Designing a minibinder against elongation factor P

The starting design is a 65-residue minibinder that lays two helices across strands and loops of elongation factor P from Bradyrhizobium sp. All structures and binding effects described here are computed predictions, and none has been measured.

Target sequence: MKVIASSIRKGNVIEQDGKLYVVVTAENIHPGKGTPVSQIEMRRISDGVKISERYKTTDQVEKVTIEERNYTYLYEDPDGFHFMNPETYDQVLVPKDVVGSQAAYLQENMTVKLSMHDVVPVSIALPQRVTLEVVDTEPVTKGQTASSSYKPAVLSNGVRTGVPPHITVGTRIVVMTEDGSYCERAKD

Starting design: QESAIERVIEIALRIILSALRHGRTFPSEEEFFRFAAFAFRAAYRFVRARLRRERERRRRRRRRQ

A model of the two together, with the target as the first chain:
């Protein structure tokens, strides 16, 4: 849909020269003299390259409609990760490049949000937190307390993180999907 | 019960057929049966979750009456 440049906001997706860009920042500048401009910094979805464009505020740009839908993770194969819409049962393949490093946190039956242009997934958002099992860490030493420094641990998905000293192998913990940081012990 | 069984079969077949369409091959009958078992377990979870949502909607409607 064609829109004027001054209407573009952070998070909007625009199409330019057959490529899709996610807007990182958008600023409208109204000088006392001269033509108002829209300064837009955006990232190309296909390769992550950032560009900056200056438009007249009245210039038309192609704004792309993005739909967010809930999908449930099924399985991985060499082509990527397969998901199913829990309402329609439609399946979608999300390429490994789109999932990126967050692939380590995907779990069977996990609900994610897919951002879609038509039927093509352009981005994925995992839940903020995930429960994983500690598979390797130092044993508990007598006299250690929760206030002691975090110790290294390896989680069931292979991610390394720091955990409190009282955490043992086999403990289920909640971590942030952004960086693997320890949140708390799982409430089972 | 019979309708729920039919839903599970349908969803499981959708999962299996989609995998075949994307070029998934199975080196042995054992690997195929493992994938099929997974597909039926996943389908069961989808149907169970849907039935739970339908029961919750009925309960909300009764409270409003």
């Amino acid at each position: 849909m064609k829109v004027i440049a001054s209407s573009i906001r952070k998070g909007n997706v625009i199409e330019q020269d057959g490529k899709l860009y996610v807007v990182v920042t958008a600023e409208n500048i109204h000088p006392g003299k001269g033509t108002p401009v829209s300064q837009i910094e955006m990232r190309r979805i296909s390769d992550g390259v950032k560009i900056s464009e200056r438009y007249k505020t009245t210039d038309q740009v192609e704004k792309v409609t993005i739909e967010e839908r809930n999908y449930t993770y099924l399985y991985e194969d060499p082509d990527g990760f397969h998901f199913m819409n829990p309402e329609t049962y439609d399946q979608v393949l999300v390429p490994k490049d789109v999932v990126g490093s967050q692939a380590a946190y995907l779990q069977e039956n996990m609900t994610v949000k897919l951002s879609m242009h038509d039927v093509v997934p352009v981005s994925i958002a995992l839940p903020q937190r995930v429960t994983l099992e500690v598979v390797d860490t130092e044993p508990v030493t007598k006299g250690q307390t929760a206030s002691s420094s975090y110790k290294p641990a390896v989680l069931s998905n292979g991610v390394r993180t720091g955990v409190p000293p009282h955490i043992t192998v086999g403990t289920r913990i909640v971590v942030m999907t952004e960086d693997g940081s320890y949140c708390e012990r799982a409430k089972d | 019960q019979e309708s729920a069984i039919e839903r599970v079969i349908e969803i499981a077949l959708r999962i299996i057929l989609s995998a075949l369409r994307h070029g998934r091959t199975f080196p042995s009958e054992e690997e195929f049966f493992r994938f099929a078992a997974f597909a039926f377990r996943a389908a069961y979870r989808f149907v169970r979750a849907r039935l739970r949502r339908e029961r919750e909607r009925r309960r909300r409607r009764r409270r409003r009456q």

The binder's Ile11, Ile15, Phe35, Phe38 and Phe46 cover a largely hydrophobic target patch that includes Leu74, Tyr75, Met84 and Tyr89. At its edge, the binder's Arg45 and Arg53 form salt bridges with the target's Glu108 and Glu87. Every residue numbered above 65 here belongs to the target. Each trial edits the parent sequence, the best binder design so far.

Trial 1. What happens with Arg24 to Val and Arg45 to Gln? Arg24, in the binder's loop, grazes the target's Tyr75, while Arg45, on helix 2, pairs with Glu108 and touches Asn109. Prediction: The variant ranks far lower and cannot be placed reliably. Losing positive charge beside Glu108 may matter, although either edit could be responsible.

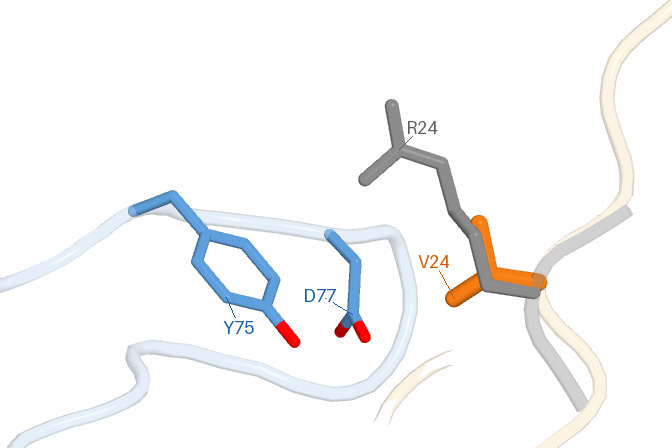
Arg24 to Val, overlaid on the parent's pose near Tyr75 and Asp77, with the old side chain gray, the new one orange and target residues blue. Here and below, any dashes link polar atoms that lie close in one sampled model; a bond that most other predictions lack is treated as absent in the text.

Trial 2. How do Ser18 to Arg and Val47 to Ala fare? Ser18, on helix 1, only brushes the target's Gln91, and Val47, on helix 2, has no lasting target contact. Prediction: This ranks higher and becomes the parent sequence. Arg18 hydrogen bonds to His82 and lies against Gln91, while Ala47 stays uninvolved. Arginine's longer reach is the likely benefit, though it is not tested alone.

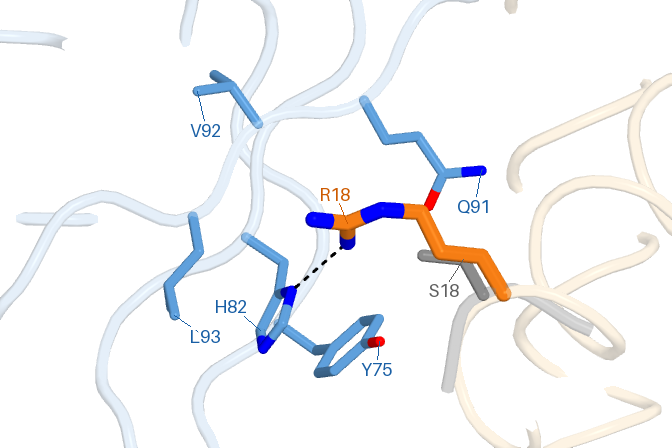
Ser18 to Arg, with the target's His82 and Gln91.

Trial 3. What about Ile15 to Val, Arg45 to Asn, Phe46 to Met and Arg50 to Tyr? Ile15 meets the target's Leu74 and Met84, and Phe46 covers both plus Thr72, Pro86 and Tyr89. Arg45 touches Asn109, and Arg50 skims Glu87 and Tyr89. Prediction: Expected affinity falls sharply. Val15 keeps its partners, but Met46 loses Leu74 and Tyr89, Asn45 hardly reaches Asn109, and Tyr50 holds nothing steadily. The binder's Arg53 also lets go of the Pro86 backbone. Together these losses probably outweigh a new salt bridge from its Arg41 to Glu108.

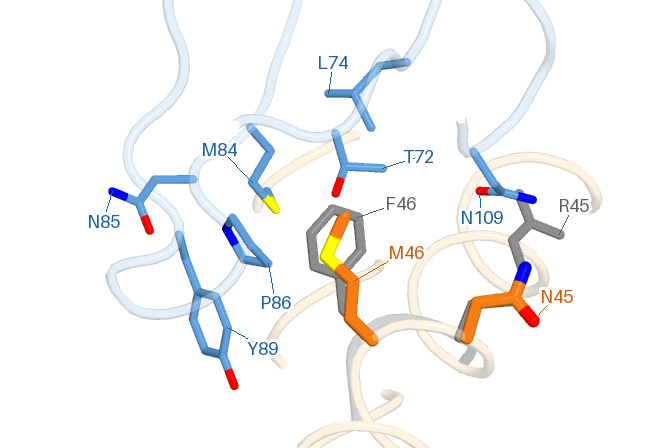
Phe46 to Met and Arg45 to Asn, with the target's Leu74, Met84, Pro86 and Asn109.

Trial 4. Where do Arg7 to Leu, Arg14 to His, Arg18 to Asn and Arg45 to His leave the design? Arg7 grazes the target's Tyr89, and Arg14 rests on it while making a backbone hydrogen bond with Gln91. Arg18 holds His82 and Gln91, and Arg45 touches Asn109. Prediction: The design ranks lower. Leu7, His14 and His45 keep the old contacts, but Asn18 bonds to Gln91 instead of His82. The binder's Ile11 loses Met84 and its Phe46 loses Tyr89, suggesting a looser fit.

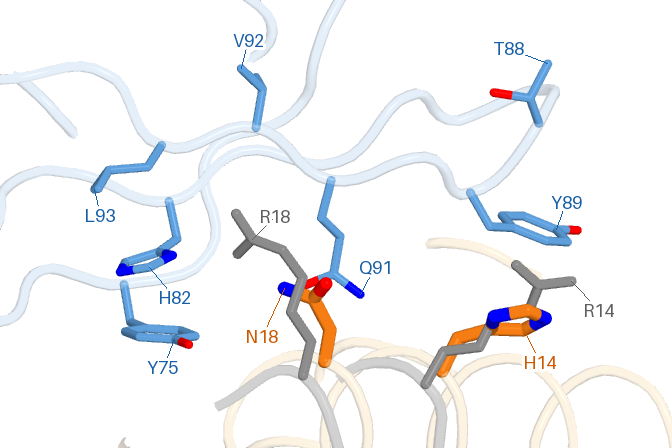
Arg14 to His and Arg18 to Asn, with the target's His82, Tyr89 and Gln91.

Trial 5. What comes of Ala4 to Leu, Thr25 to Lys, Phe38 to His and Phe46 to Leu? The first two have no stable target partners. Phe38 lies against the target's Leu74, Tyr75 and Glu108, and Phe46 spans the patch from Thr72 to Tyr89. Prediction: A stronger binder is expected, and all four edits carry forward. His38 hydrogen bonds to Glu108 and the Leu74 backbone, which phenylalanine's ring cannot do, and this may explain the gain. Leu46 retains Thr72, Met84 and Pro86, while Leu4 and Lys25 remain out of contact. The binder's Ile15 gains Tyr75, and its Arg50 gains a salt bridge with Glu87.

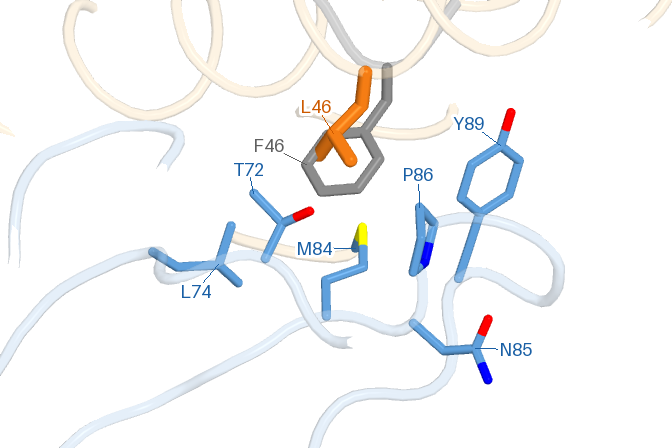
Phe46 to Leu, with the target's Thr72, Met84 and Pro86.

Trial 6. Do Arg14 to Val, Ile15 to Leu, Arg45 to Glu and Arg50 to Gln help or hurt? Arg14 contacts the target's Tyr89 and Gln91, and Ile15 meets Leu74, Tyr75 and Met84. In this parent, Arg45 pairs with Glu108 and Arg50 with Glu87. Prediction: They are expected to hurt badly, and no dependable pose emerges. Neither new side chain on helix 2 can form those salt bridges, and Glu45 may repel Glu108.

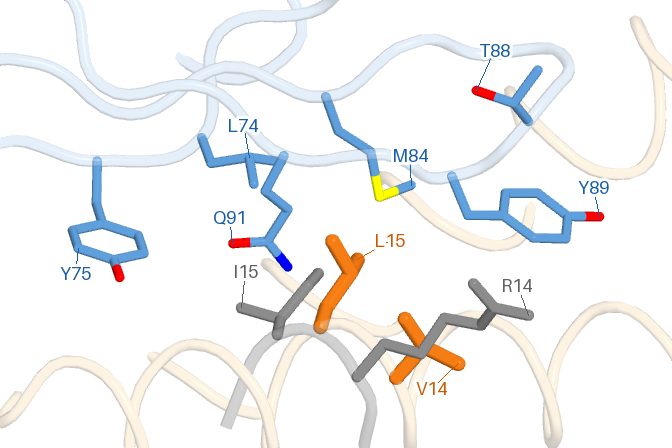
Ile15 to Leu and Arg14 to Val, with the target's Leu74, Met84, Tyr89 and Gln91.

Trial 7. What follows from Ile11 to Tyr, Leu46 to His, Arg50 to Lys and Arg53 to His? Ile11 sits against the target's Met84 and Tyr89, and Leu46 against Thr72, Met84 and Pro86. Both arginines pair with Glu87. Prediction: Computed affinity drops steeply, and the binder's position is uncertain. Larger or more polar rings may fit poorly around Met84, and His53, being mostly uncharged, is a poor partner for Glu87.

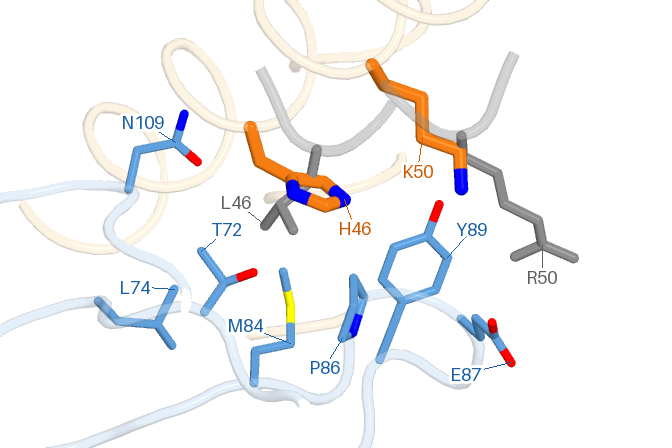
Leu46 to His and Arg50 to Lys, with the target's Met84, Pro86 and Glu87.

Trial 8. How about Ile11 to Ser, Phe35 to Leu, His38 to Lys and Arg45 to Phe? Ile11 covers the target's Met84 and Tyr89, and Phe35 leans on Tyr75. His38 bonds to Glu108 and the Leu74 backbone, and Arg45 also pairs with Glu108. Prediction: A much weaker binder is expected, with no trustworthy placement. Serine offers little hydrophobic surface, and lysine may not reproduce histidine's hydrogen bonds, but the effects cannot be separated.

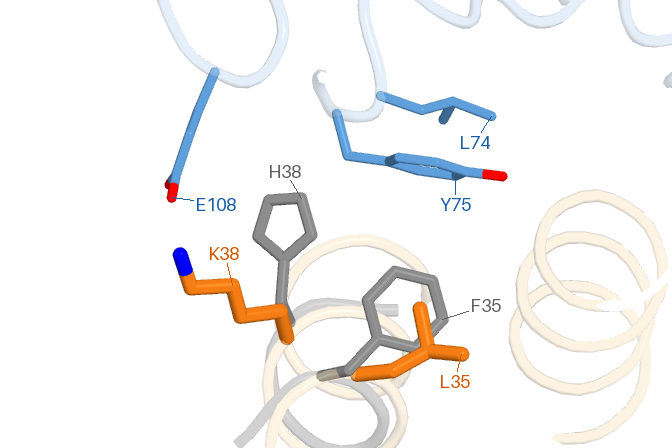
His38 to Lys and Phe35 to Leu, overlaid on the parent's pose beside Leu74, Tyr75 and Glu108.

Trial 9. What do Ala19 to Tyr, Ala42 to Met, Arg50 to Glu and Arg53 to Asn do? Ala19 lightly touches the target's Tyr75, and Ala42 its Leu74. The arginines engage Glu87 and the backbone of its loop. Prediction: The variant ranks far lower and finds no convincing pose. Bulky replacements may crowd the target, while Glu50 would put negative charge beside Glu87.

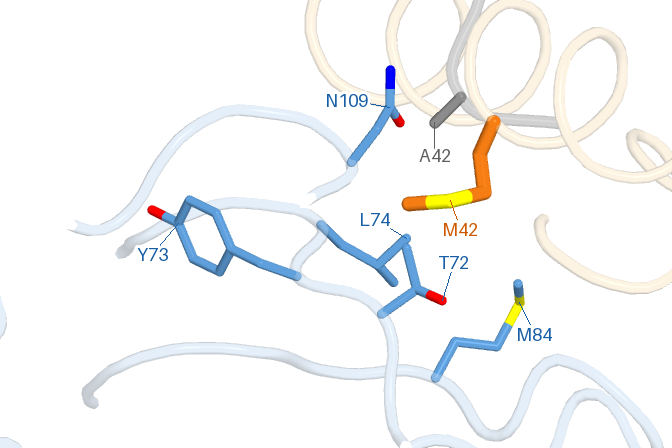
Ala42 to Met, with the target's Thr72, Leu74 and Met84.

Trial 10. What is the effect of Arg14 to Met with Ala42 to Ser? Arg14 rests on the target's Tyr89 and makes the backbone bond with Gln91, while Ala42 grazes Leu74. Prediction: The pair is expected to hurt greatly, leaving the pose unresolved. A hydroxyl may be unwelcome beside the nonpolar Leu74, but the old contacts do little to explain so large a drop.

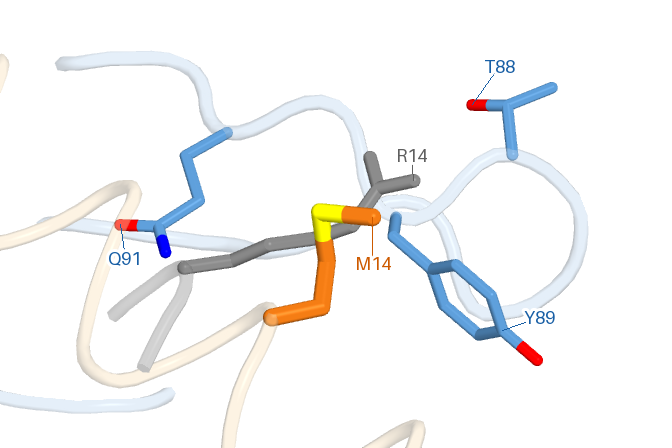
Arg14 to Met, with the target's Tyr89 and Gln91.

Trial 11. How does Ile15 to Leu do alongside Arg50 to Phe? Ile15 nestles among the target's Leu74, Tyr75 and Met84, and Arg50 holds both the side chain and backbone of Glu87. Prediction: Modelled affinity falls a long way, and no reliable complex appears. Phenylalanine cannot supply those polar bonds, and leucine's different branching may fit the patch less well.

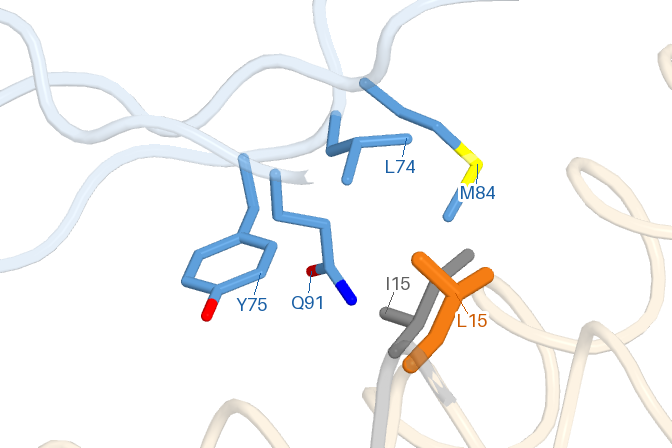
Ile15 to Leu, overlaid on the parent's pose beside Leu74, Tyr75 and Met84.

Trial 12. What happens when helix 1 takes Arg7 to Glu, Ile11 to Val, Arg14 to Met and His22 to Arg? Arg7 now has no steady partner. Ile11 touches the target's Met84 and Tyr89, Arg14 meets Tyr89 and Gln91, and His22 bonds to Asp79 while resting on His82. Prediction: Expected affinity rises, making this the parent sequence. Glu7 hydrogen bonds to Tyr89 and Arg22 forms a salt bridge with Asp79, both plausible contributors. The binder's Arg50 trades its Glu87 salt bridge for contact with Tyr89. Val11 and Met14 preserve the earlier contacts. Methionine is thus tolerated here, which casts suspicion on Ser42 in trial 10.

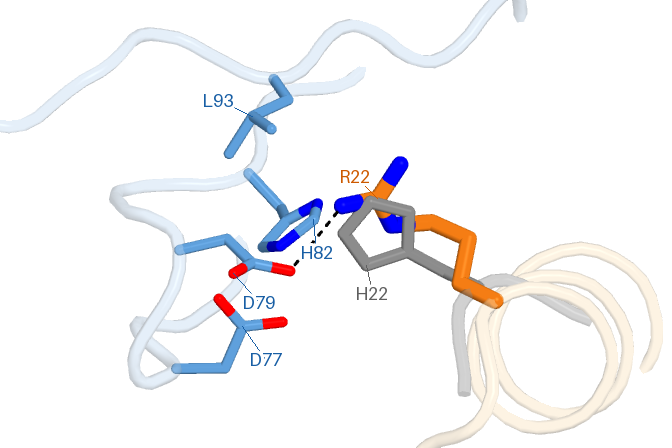
His22 to Arg, with the target's Asp79 and His82.

Trial 13. What do Ser28 to Gly and Arg45 to Val bring? Ser28, in the binder's loop, makes no regular target contact, and Arg45 now touches only the target's Asn109. Prediction: The design ranks far lower and cannot be positioned with confidence. That one contact hardly explains it. Arginine's charge may matter near Glu108, valine favors helices less, and glycine could loosen the loop.

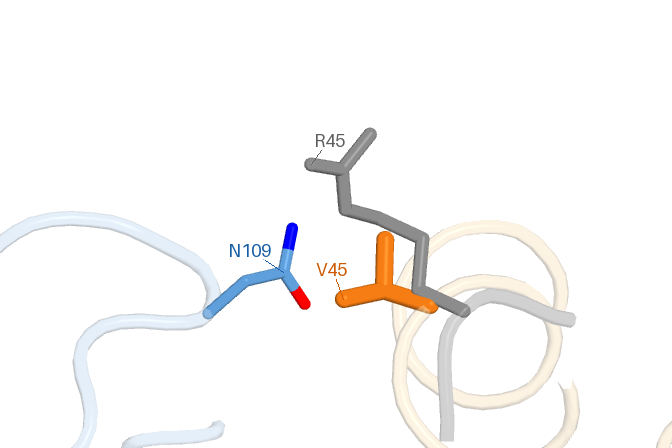
Arg45 to Val, overlaid on the parent's pose beside Asn109.

Trial 14. Where do Arg18 to Leu, Phe35 to His, Arg45 to Lys and Arg50 to Asn lead? Arg18 holds the target's His82 and Gln91, and Phe35 and Arg45 touch Tyr75 and Asn109 respectively. Arg50 meets Tyr89 and the Glu87 backbone. Prediction: Much weaker binding is expected, and the binder shifts. Leu18 lands on Tyr89 and Asp90, His35 hydrogen bonds to Tyr75, Lys45 keeps Asn109, and Asn50 disengages. The binder's Arg22 gains Asp90, but its Glu7 loses Tyr89 and its Val11 loses Met84. Arg18 and Arg50 may help hold the helices in place.

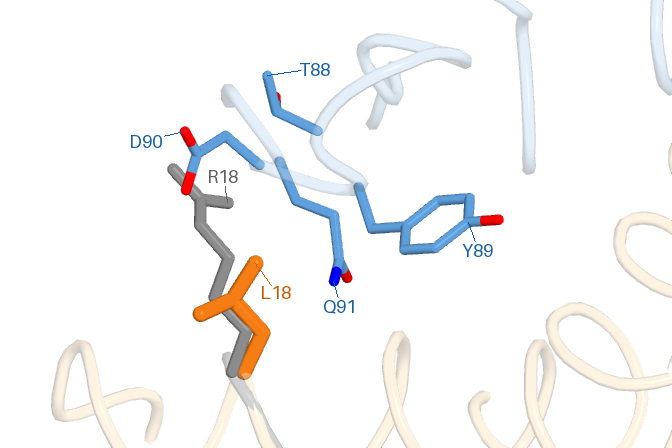
Arg18 to Leu, with the parent overlaid on the variant's pose near Tyr89, Asp90 and Gln91.

Trial 15. What about Val8 to Thr, Arg18 to Thr, Phe40 to Met and Arg45 to Val? Val8 and Phe40 have no persistent target partners, Arg18 reaches the target's His82 and Gln91, and Arg45 touches Asn109. Prediction: These edits are expected to hurt severely, and the pose is indeterminate. Threonine is probably too short to reach His82, and the edits at 8 and 40 could disturb the binder's own packing.

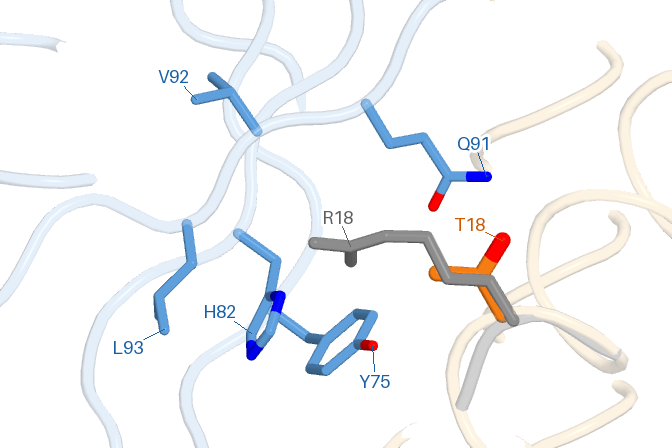
Arg18 to Thr, overlaid on the parent's pose beside His82 and Gln91.

Trial 16. How do Val11 to Ile, Arg22 to Phe, Leu46 to Tyr and Arg57 to Tyr fare? Val11 and Leu46 both touch the target's Met84, while Arg22 pairs with Asp79 and Arg57 with Glu87. Prediction: The variant ranks far lower, without a credible pose. Earlier parents accommodate Ile11, so removing the salt bridges or placing a bulky, polar ring at 46 is the likelier cause.

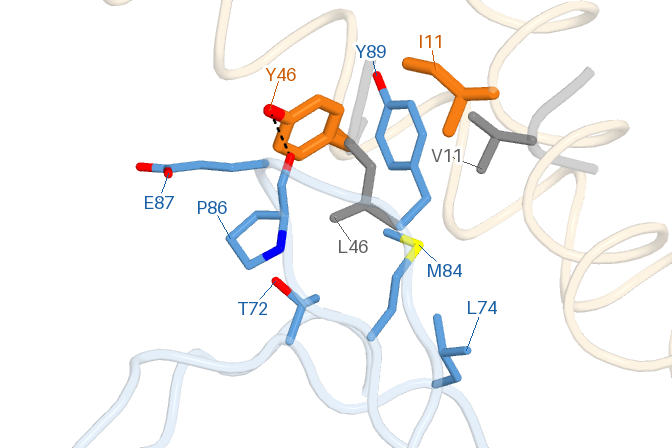
Leu46 to Tyr and Val11 to Ile, with the target's Met84, Pro86 and Tyr89.

The best design comes from trial 12 and also carries the edits of trials 2 and 5. It ranks far higher than the start, and its interface is predicted with confidence.

Final design: QESLIEEVIEVALMIILRALRRGRKFPSEEEFFRFAAHAFRAAYRLARARLRRERERRRRRRRRQ

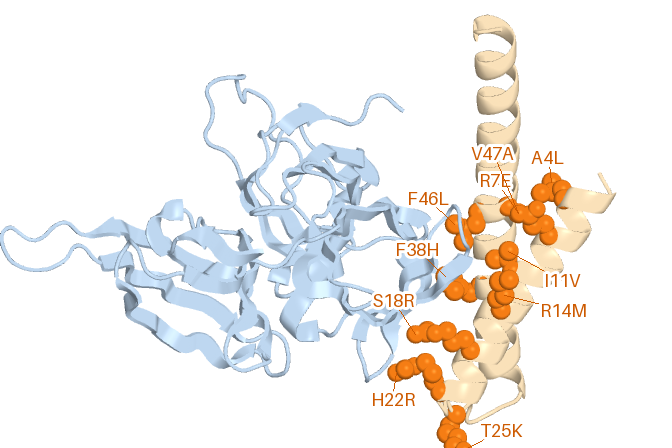
The final complex, with the target pale blue, the binder pale orange and side chains that differ from the start as orange spheres.

The predictions favor a hydrophobic center with a polar rim, though edits always come in groups, so individual preferences are inferred. The binder's Val11, Met14, Ile15, Phe35 and Leu46 supply nonpolar cover for the target's Leu74, Tyr75, Met84, Pro86 and Tyr89. Around them, His38 hydrogen bonds to Glu108 and the Leu74 backbone, Glu7 to Tyr89, and the long Arg18 to His82.

Positive side chains suit the target's acidic edges: the binder's Arg22 at Asp79, Arg41 at Glu108, and Arg53 and Arg57 at Glu87. Every variant replacing Arg18, Arg45 or Arg50 ranks lower, even those with lysine at 45 or 50. The predictions favor keeping those arginines, Ile15 and the small Ala42, and avoiding polar residues at 11 and 46 or acids facing the target's glutamates.